# A minibinder on the surface of a plant Cu-Zn superoxide dismutase

The surface covered by this minibinder was part strand and part loop. The strands offered leucine and tyrosine side chains, while the neighbouring loops mixed glycine and proline with charged residues. This patch belonged to Cu-Zn superoxide dismutase from a flowering plant, and the binder was a helical chain of 64 residues. Every structure and binding outcome here came from computation, and none from experiment.

The target sequence: MASPTLKAVAIISGDPNVKGSLLFIQYPNGATHVKGKIAGLSPGLHGFHVHAFGDTTNGCMSTGPHYNPWKKDHGAPTDEERHAGDLGNIYAGHDGVAEVSLKNSQIPLSGPNSIVGRAVVVHADPDDLGRGGHELSKATGNAGGRVGCGVIGLQSSV

The starting binder: DNLSDKELEKKLIEYASLLENNSVKEFSKMISAKDMRIIIKIFPKFGGDPKYSKEMKLLRDYYG

A model of the two together, with the target as the first chain:
């Protein structure tokens, strides 16, 4: 059966003021476009990652590590050495709203490496993209705590 | 790492000029870990400042 274009959604919650929604659209070329808005963020950059588990039983902490099926170090979304879940940063303006619009080819919505059922997480601090010279740079990008997250679920409009 | 607002402003102008005159790949090779930490601090300070909207767009297109 041919692989149809799939869509997924995530509702972001966590810290009291953090809320948002994201749409994931997988294109035929294998890229997934992530679009949406997250509000309640401090101005500036925030690390933005797919985490291994869509498990929010302990808030965002139970979502586990960055999704990393290829067992690589943390990096920028454009690096060869990166976690599959490494989506870089989103930018919140002075109103605390980040308008998310990115594409990535390592976060498919079907097949053995699908992100469906995993979590997307927004962090308190910037992701240094593995380049900040910190002991955590090659592990997490030194992005700090998890201020919002959501389970990635299939959207019914197939 | 403890740059004043004036020093951050100067750095913003320098990084934007480098991004305007070089590919993103070349720019990435020019910047150090210290530069990356400075870039991170630029966003909350200048990200919404209309005086620097062009410069911030160049940085945001790559980093945000």
């Amino acid at each position: 059966m041919a692989s149809p274009t799939l869509k997924a959604v995530a509702i972001i919650s966590g810290d009291p003021n953090v809320k948002g929604s994201l749409l994931f659209i997988q294109y035929p070329n294998g890229a997934t476009h992530v679009k949406g808005k997250i509000a309640g963020l401090s101005p500036g950059l925030h690390g933005f990652h797919v985490h291994a588990f869509g498990d929010t039983t302990n808030g965002c902490m139970s979502t586990g590590p960055h999704y990393n099926p290829w067992k690589k170090d943390h990096g920028a979304p454009t690096d060869e050495e990166r976690h599959a879940g490494d989506l870089g940063n989103i930018y919140a303006g002075h109103d605390g709203v980040a308008e998310v619009s990115l594409k990535n080819s390592q976060i498919p919505l079907s097949g053995p490496n699908s992100i469906v059922g995993r979590a997307v997480v927004v962090h308190a601090d910037p992701d240094d993209l593995g380049r900040g010279g910190h002991e955590l740079s090659k592990a997490t990008g030194n992005a700090g705590g998890r201020v919002g997250c959501g389970v990635i679920g299939l959207q019914s409009s197939v | 790492d403890n740059l004043s607002d004036k020093e951050l402003e100067k750095k913003l102008i320098e990084y934007a000029s480098l991004l305007e005159n070089n590919s993103v790949k070349e720019f990435s090779k020019m910047i150090s870990a210290k530069d990356m930490r400075i870039i991170i601090k630029i966003f909350p300070k200048f990200g919404g400042d209309p005086k620097y909207s062009k410069e911030m767009k160049l940085l945001r297109d790559y980093y945000g």

At the start, the binder's third helix laid Ala33, Met36, Arg37 and Ile40 against the target loop running from Pro126 to Gly132. Binder residues Phe43, Gly47, Gly48 and Arg60 gathered around the target's Tyr91. Each design was compared with the parent sequence, meaning the best binder up to that point.

## 1. Positions 48 and 64

With aspartate in place of Gly48 and glutamine in place of Gly64, predicted affinity was essentially unchanged. The aspartate kept glycine's backbone hydrogen bond to target Tyr91 and added hydrogen bonds to Tyr91 and His94. The terminal glutamine only grazed the surface, although binder Tyr63 gained a backbone bond to target Asn89. These added contacts brought no clear benefit, and the starting binder remained the parent sequence.

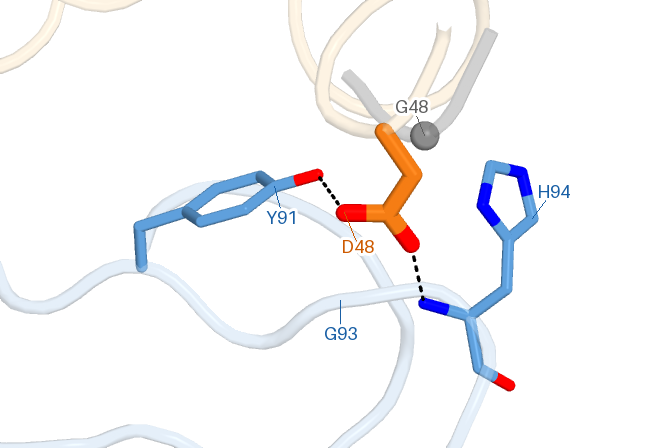
Aspartate in place of Gly48 beside target Tyr91, Gly93 and His94, with the old residue gray, the new one orange and the target's residues blue. These views use one predicted model apiece and draw its polar contacts as dashes; a bond that most other predictions lack is treated as absent in the text.

## 2. Positions 33, 47 and 63

This design had aspartate in place of Ala33, arginine in place of Gly47 and phenylalanine in place of Tyr63. It was predicted to bind more weakly. The original residues had met the target's Gly132, Tyr91 and Leu129, respectively. The mutant could not be placed reliably on the target, so its contacts offered no explanation.

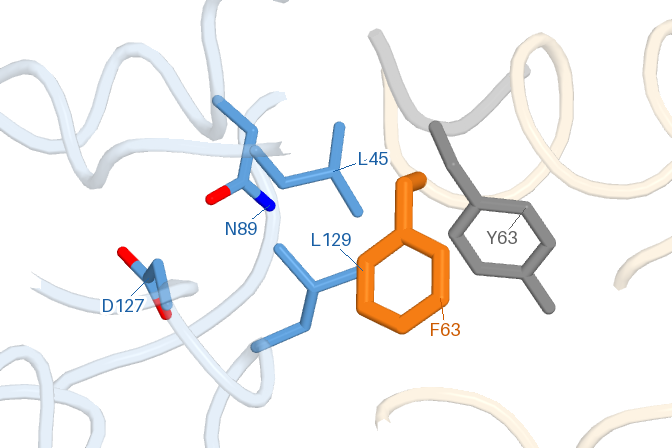
Phenylalanine in place of Tyr63, with target Leu45, Asn89 and Leu129.

## 3. Positions 37 and 43

For alanine in place of Arg37 and tyrosine in place of Phe43, the predicted effect was negative. Arginine had hydrogen-bonded to the backbone of target Gly132, and phenylalanine had rested against target Leu45 and Tyr91. Removing a hydrogen-bond donor or adding a hydroxyl near nonpolar surface could each have been costly, but the modelled complex was too uncertain to tell.

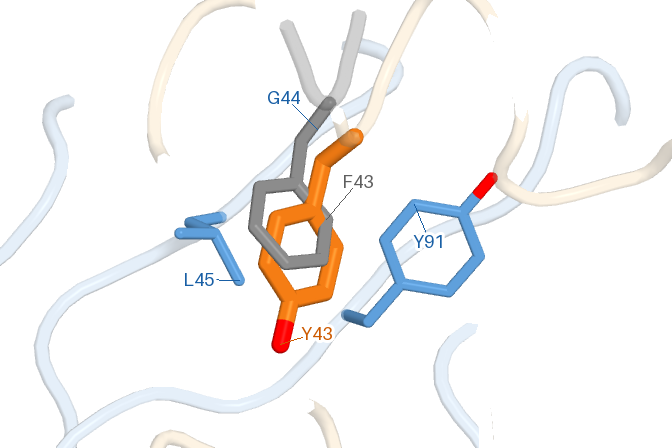
Tyrosine in place of Phe43, near target Gly44, Leu45 and Tyr91.

## 4. Positions 36, 40 and 43

The third helix received glutamine in place of Met36, valine in place of Ile40 and tyrosine in place of Phe43. Predicted affinity fell. Methionine had covered target Asp128, Leu129 and Arg131, while isoleucine had met Pro126 and Asp128. More polar or shorter side chains may have fitted that loop less well, though no dependable arrangement emerged to show it.

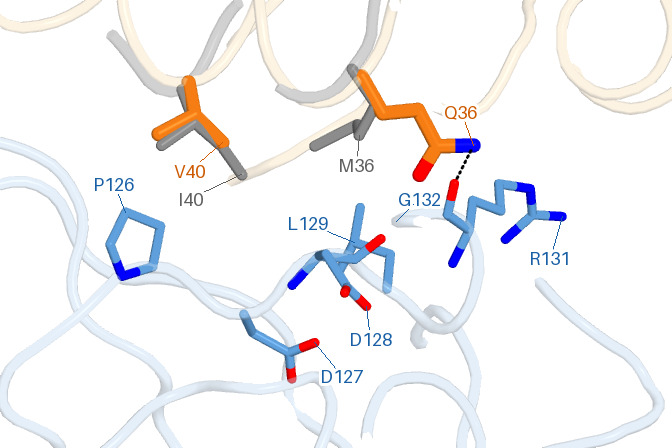
Glutamine in place of Met36 and valine in place of Ile40, along the target loop from Pro126 to Gly132.

## 5. Positions 44, 63 and 64

With lysine in place of Pro44, methionine in place of Tyr63 and glutamine in place of Gly64, the design was predicted to bind far more tightly. In the fourth helix, tyrosine had leaned on target Leu129. Methionine reached both Leu129 and Leu45, and its backbone hydrogen-bonded to target Asn89. A flexible nonpolar chain plausibly fitted better between the two leucines.

Lysine gave up proline's contact with target Gly44, and glutamine only skimmed the surface. No mutation could be credited alone, and all three passed into the new parent sequence.

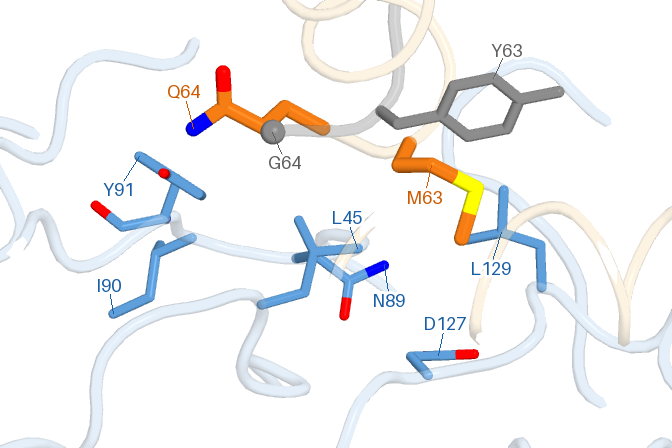
Methionine in place of Tyr63 and glutamine in place of Gly64, with target Leu45, Asn89, Tyr91 and Leu129.

## 6. Positions 47 and 48

The loop after the third helix took leucine in place of Gly47 and aspartate in place of Gly48. Predicted affinity rose. Leucine exchanged a backbone hydrogen bond to target Tyr91 for packing against the target's Pro43, Gly44 and Tyr91. Where Gly48 had only brushed Tyr91, aspartate lay against target His94 and hydrogen-bonded to it.

Binder Phe43 lost its contact with Tyr91, but the added nonpolar cover and polar pairing apparently outweighed that. Both mutations joined the parent sequence.

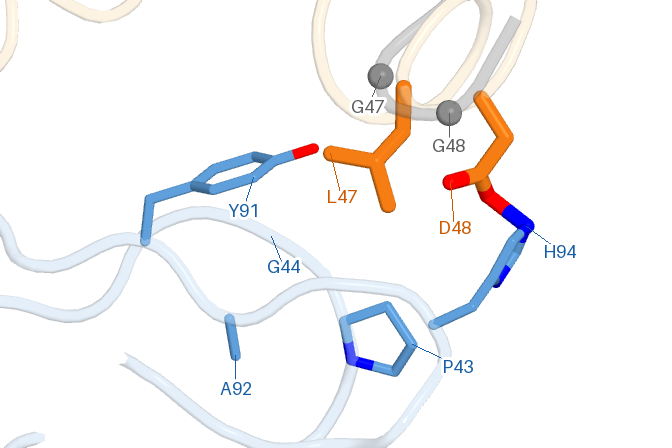
Leucine in place of Gly47 and aspartate in place of Gly48, with target Pro43, Gly44, Tyr91 and His94.

## 7. Positions 33, 37 and 48

Next came arginine in place of Ala33, lysine in place of Arg37 and serine in place of Asp48. The predicted effect was strongly negative. The new arginine reached target Gly133, but lysine lost the hydrogen bond to Gly132, and serine let go of target His94. Keeping a positive charge at binder position 37 did not preserve its contact, which suggested that arginine's reach and shape mattered.

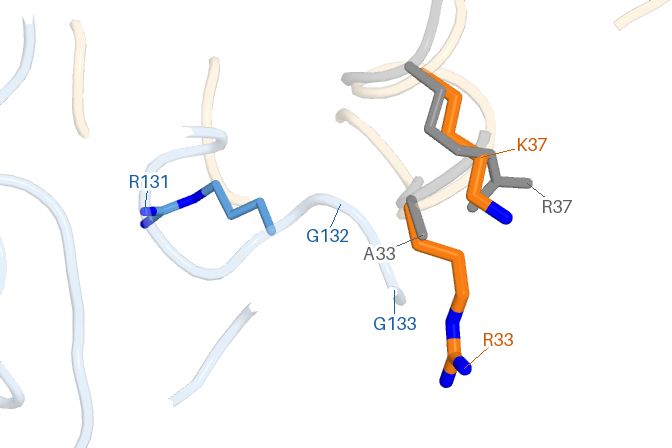
Arginine in place of Ala33 and lysine in place of Arg37, beside target Arg131, Gly132 and Gly133.

## 8. Positions 37, 47 and 64

With threonine in place of Arg37, arginine in place of Leu47 and leucine in place of Gln64, predicted affinity fell sharply. The short threonine made no hydrogen bond to target Gly132, and the new arginine met target Pro43 and Tyr91 but missed Gly44. Leucine settled against target Asn89 and Ile90 and formed a backbone-to-backbone bond with Asn89, while binder Met63 lost its own. That bond had simply moved along the chain.

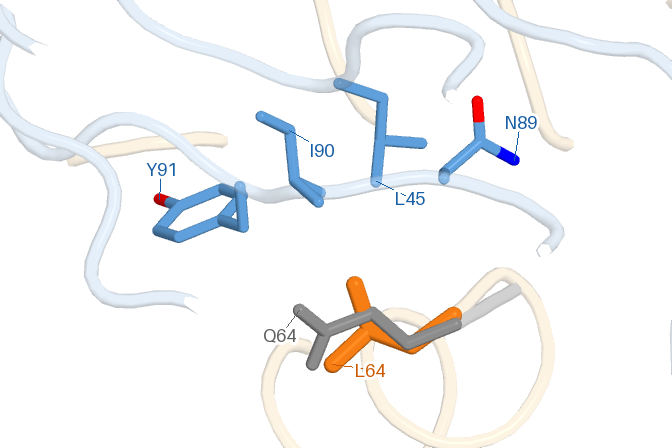
Leucine in place of Gln64, with target Asn89, Ile90 and Tyr91.

## 9. Positions 24, 36 and 62

A design with glutamine in place of Val24, tyrosine in place of Met36 and phenylalanine in place of Tyr62 was predicted to bind more weakly. Positions 24 and 62 had little contact before or after. Methionine had spanned target Asp128, Arg131 and Gly132, whereas tyrosine met only Arg131, perhaps because a rigid ring followed the loop poorly. Binder Met63 also lost its backbone pairing with target Asn89.

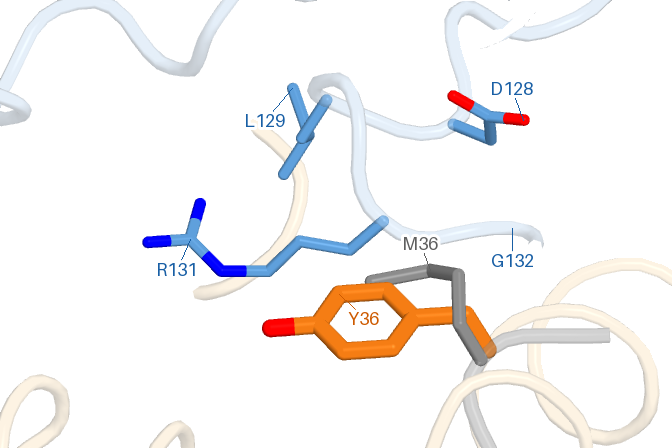
Tyrosine in place of Met36, near target Asp128, Arg131 and Gly132.

## 10. Positions 32, 33 and 48

Histidine in place of Ser32, leucine in place of Ala33 and serine in place of Asp48 had a large negative predicted effect. Leucine pressed against target Arg131 and Gly133, which alanine had only grazed, but histidine found no lasting partner. Serine at 48 lost the hydrogen bond to target His94. As in design 7, a bulkier residue at 33 came with that loss, so their costs could not be separated.

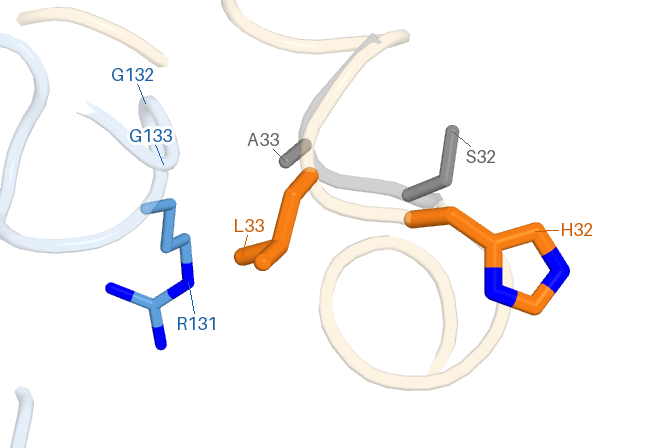
Leucine in place of Ala33 and histidine in place of Ser32, with target Arg131, Gly132 and Gly133.

## 11. Positions 37 and 47

Given methionine in place of Arg37 and alanine in place of Leu47, the binder was predicted to bind more weakly. Methionine still lay against target Gly132, but its side chain could not donate the hydrogen bond. Alanine retained target Tyr91 and fell short of Pro43 and Gly44. Either loss could have contributed.

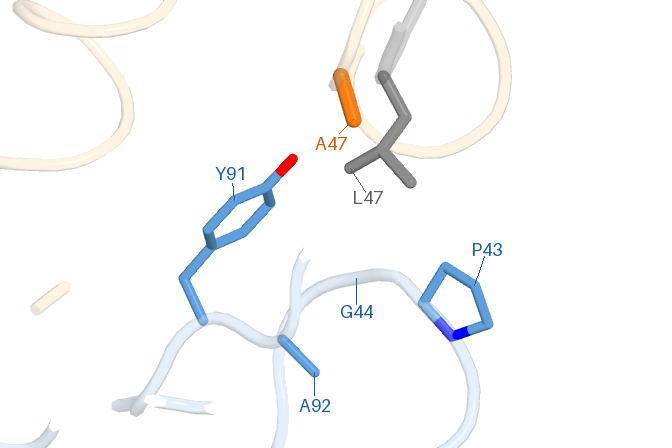
Alanine in place of Leu47, beside target Pro43, Gly44 and Tyr91.

## 12. Positions 48 and 64

Here the binder carried histidine in place of Asp48 and tyrosine in place of Gln64. Predicted affinity fell steeply. Histidine touched target Gly93 and His94 without aspartate's hydrogen bond, and tyrosine added packing on target Ile90 and Tyr91. Elsewhere, binder Arg37 lost its packing against Gly132, and binder Met63 its backbone pairing with Asn89. The aromatic contacts seemed a poor exchange.

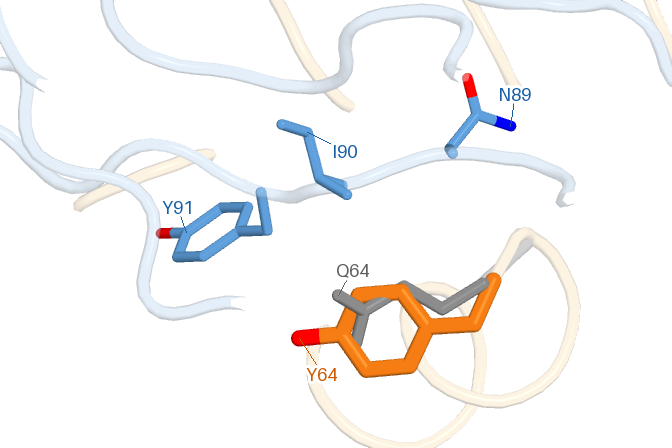
Tyrosine in place of Gln64, with target Asn89, Ile90 and Tyr91.

## 13. Positions 28 and 60

With histidine in place of Ser28 and lysine in place of Arg60, the predicted effect was about neutral. From the second helix, where serine had hardly reached the target, histidine hydrogen-bonded to target Asp79 and, through backbone, to Arg131. Lysine rested on target Tyr91 as arginine had. Other contacts appeared too, but binder Arg37 and Leu47 lost packing on target Gly132 and Gly44, respectively. Gains and losses may have cancelled, and the parent sequence stayed.

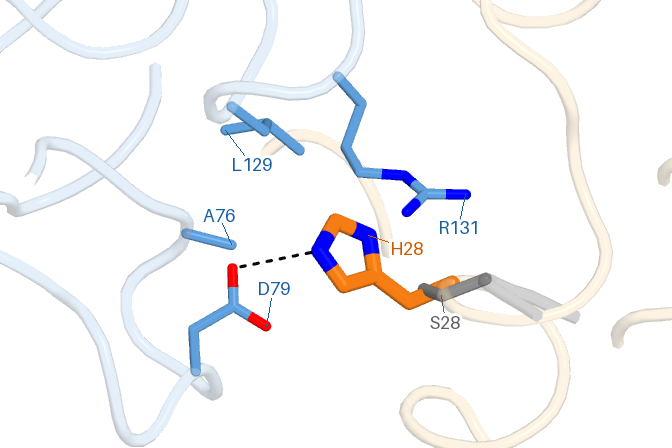
Histidine in place of Ser28, near target Asp79 and Arg131.

## 14. Positions 32, 47 and 63

This design combined methionine in place of Ser32, alanine in place of Leu47 and isoleucine in place of Met63. It was predicted to bind far more weakly. Leucine had covered target Pro43, Gly44 and Tyr91, and Met63 had bridged target Leu45 and Leu129. Smaller or branched replacements might have disturbed both patches, but without a trustworthy model of the complex this remained conjecture.

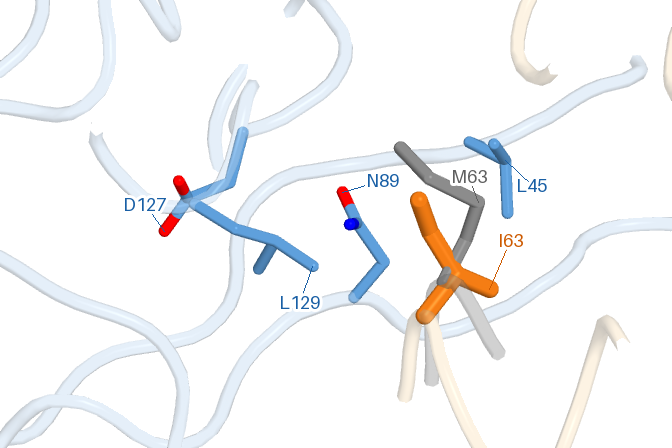
Isoleucine in place of Met63, with target Leu45, Asn89 and Leu129.

## 15. Positions 32 and 60

With threonine in place of Ser32 and phenylalanine in place of Arg60, predicted affinity fell. Threonine, like serine, only brushed target Arg131. Phenylalanine kept arginine's contact with target Tyr91 and added Leu45 and Ile90, while binder Leu47 gained a backbone hydrogen bond to target His94. The contacts did not explain the decline.

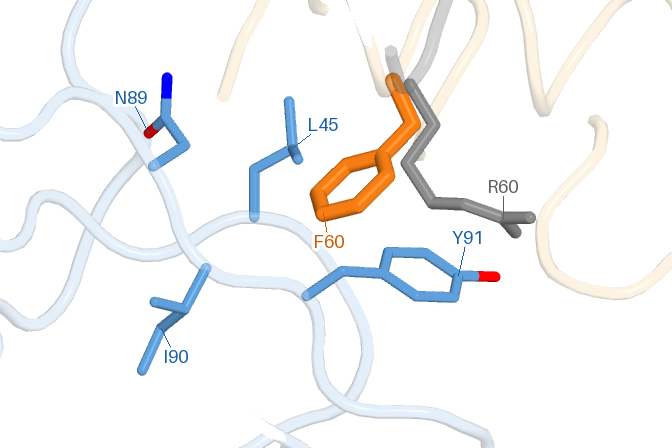
Phenylalanine in place of Arg60, beside target Leu45, Ile90 and Tyr91.

## 16. Positions 33 and 36

For serine in place of Ala33 and tyrosine in place of Met36, the predicted effect was strongly negative. Serine sat more closely on target Gly132, but tyrosine held only Arg131, losing Asp128 and Gly132. Binder Met63 again lost its backbone pairing with target Asn89. The echo of design 9 suggested that a ring at 36 shifted the binder's seating, although that mutation was never tried alone.

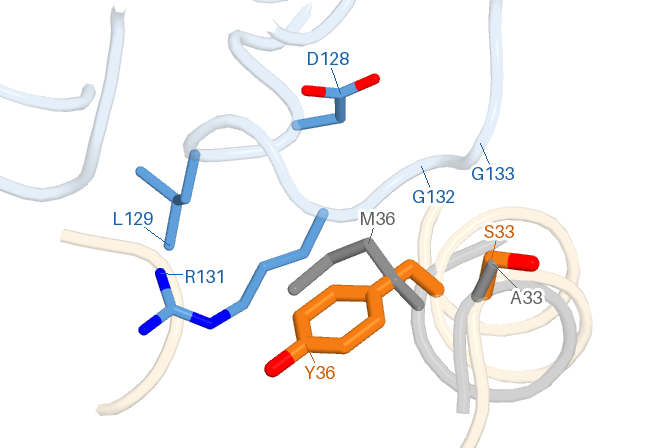
Tyrosine in place of Met36 and serine in place of Ala33, with target Asp128, Arg131, Gly132 and Gly133.

## What this target wanted from a binder

The best overall was design 6, which had a confidently modelled interface and was predicted to bind far more tightly than the start. It carried Lys44, Leu47, Asp48, Met63 and Gln64.

Its sequence: DNLSDKELEKKLIEYASLLENNSVKEFSKMISAKDMRIIIKIFKKFLDDPKYSKEMKLLRDYMQ

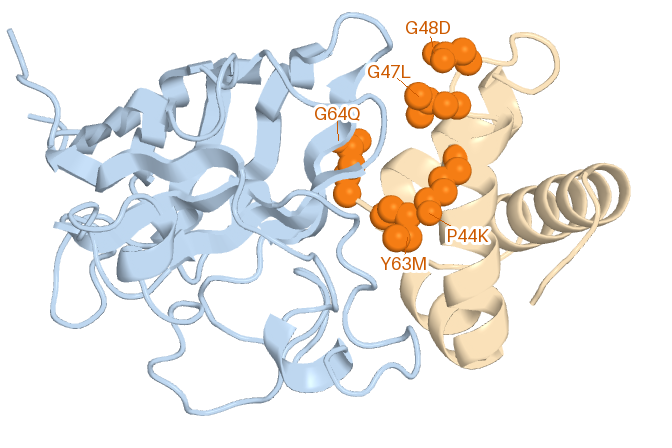
The whole final complex, with the target pale blue, the binder pale orange and the side chains that differ from the start as orange spheres.

Along the target loop from Pro126 to Gly132, the predictions favored a flexible methionine at binder position 36, a nonpolar isoleucine at 40, and an arginine at 37 able to hydrogen-bond to the backbone. Near target Tyr91, they favored leucine at 47 to cover nonpolar surface, aspartate at 48 to pair with target His94, and a long, positively charged arginine or lysine at 60. Binder Phe43 and Met63 shared target Leu45, with the methionine also reaching Leu129 and bonding through its backbone to Asn89.

The predictions disfavored designs that replaced Ala33 or Arg37, put a ring at 36 or 60, or gave up Leu47, Asp48 or Met63. Large hydrophobic residues at 64 also appeared only in designs predicted to bind more weakly. Because mutations always came in groups, these were patterns across designs, with each position's share uncertain. Overall, the predictions favored keeping the hydrogen bonds to the target's Gly132, His94 and Asn89, and the fitted packing around them, over simply touching more surface.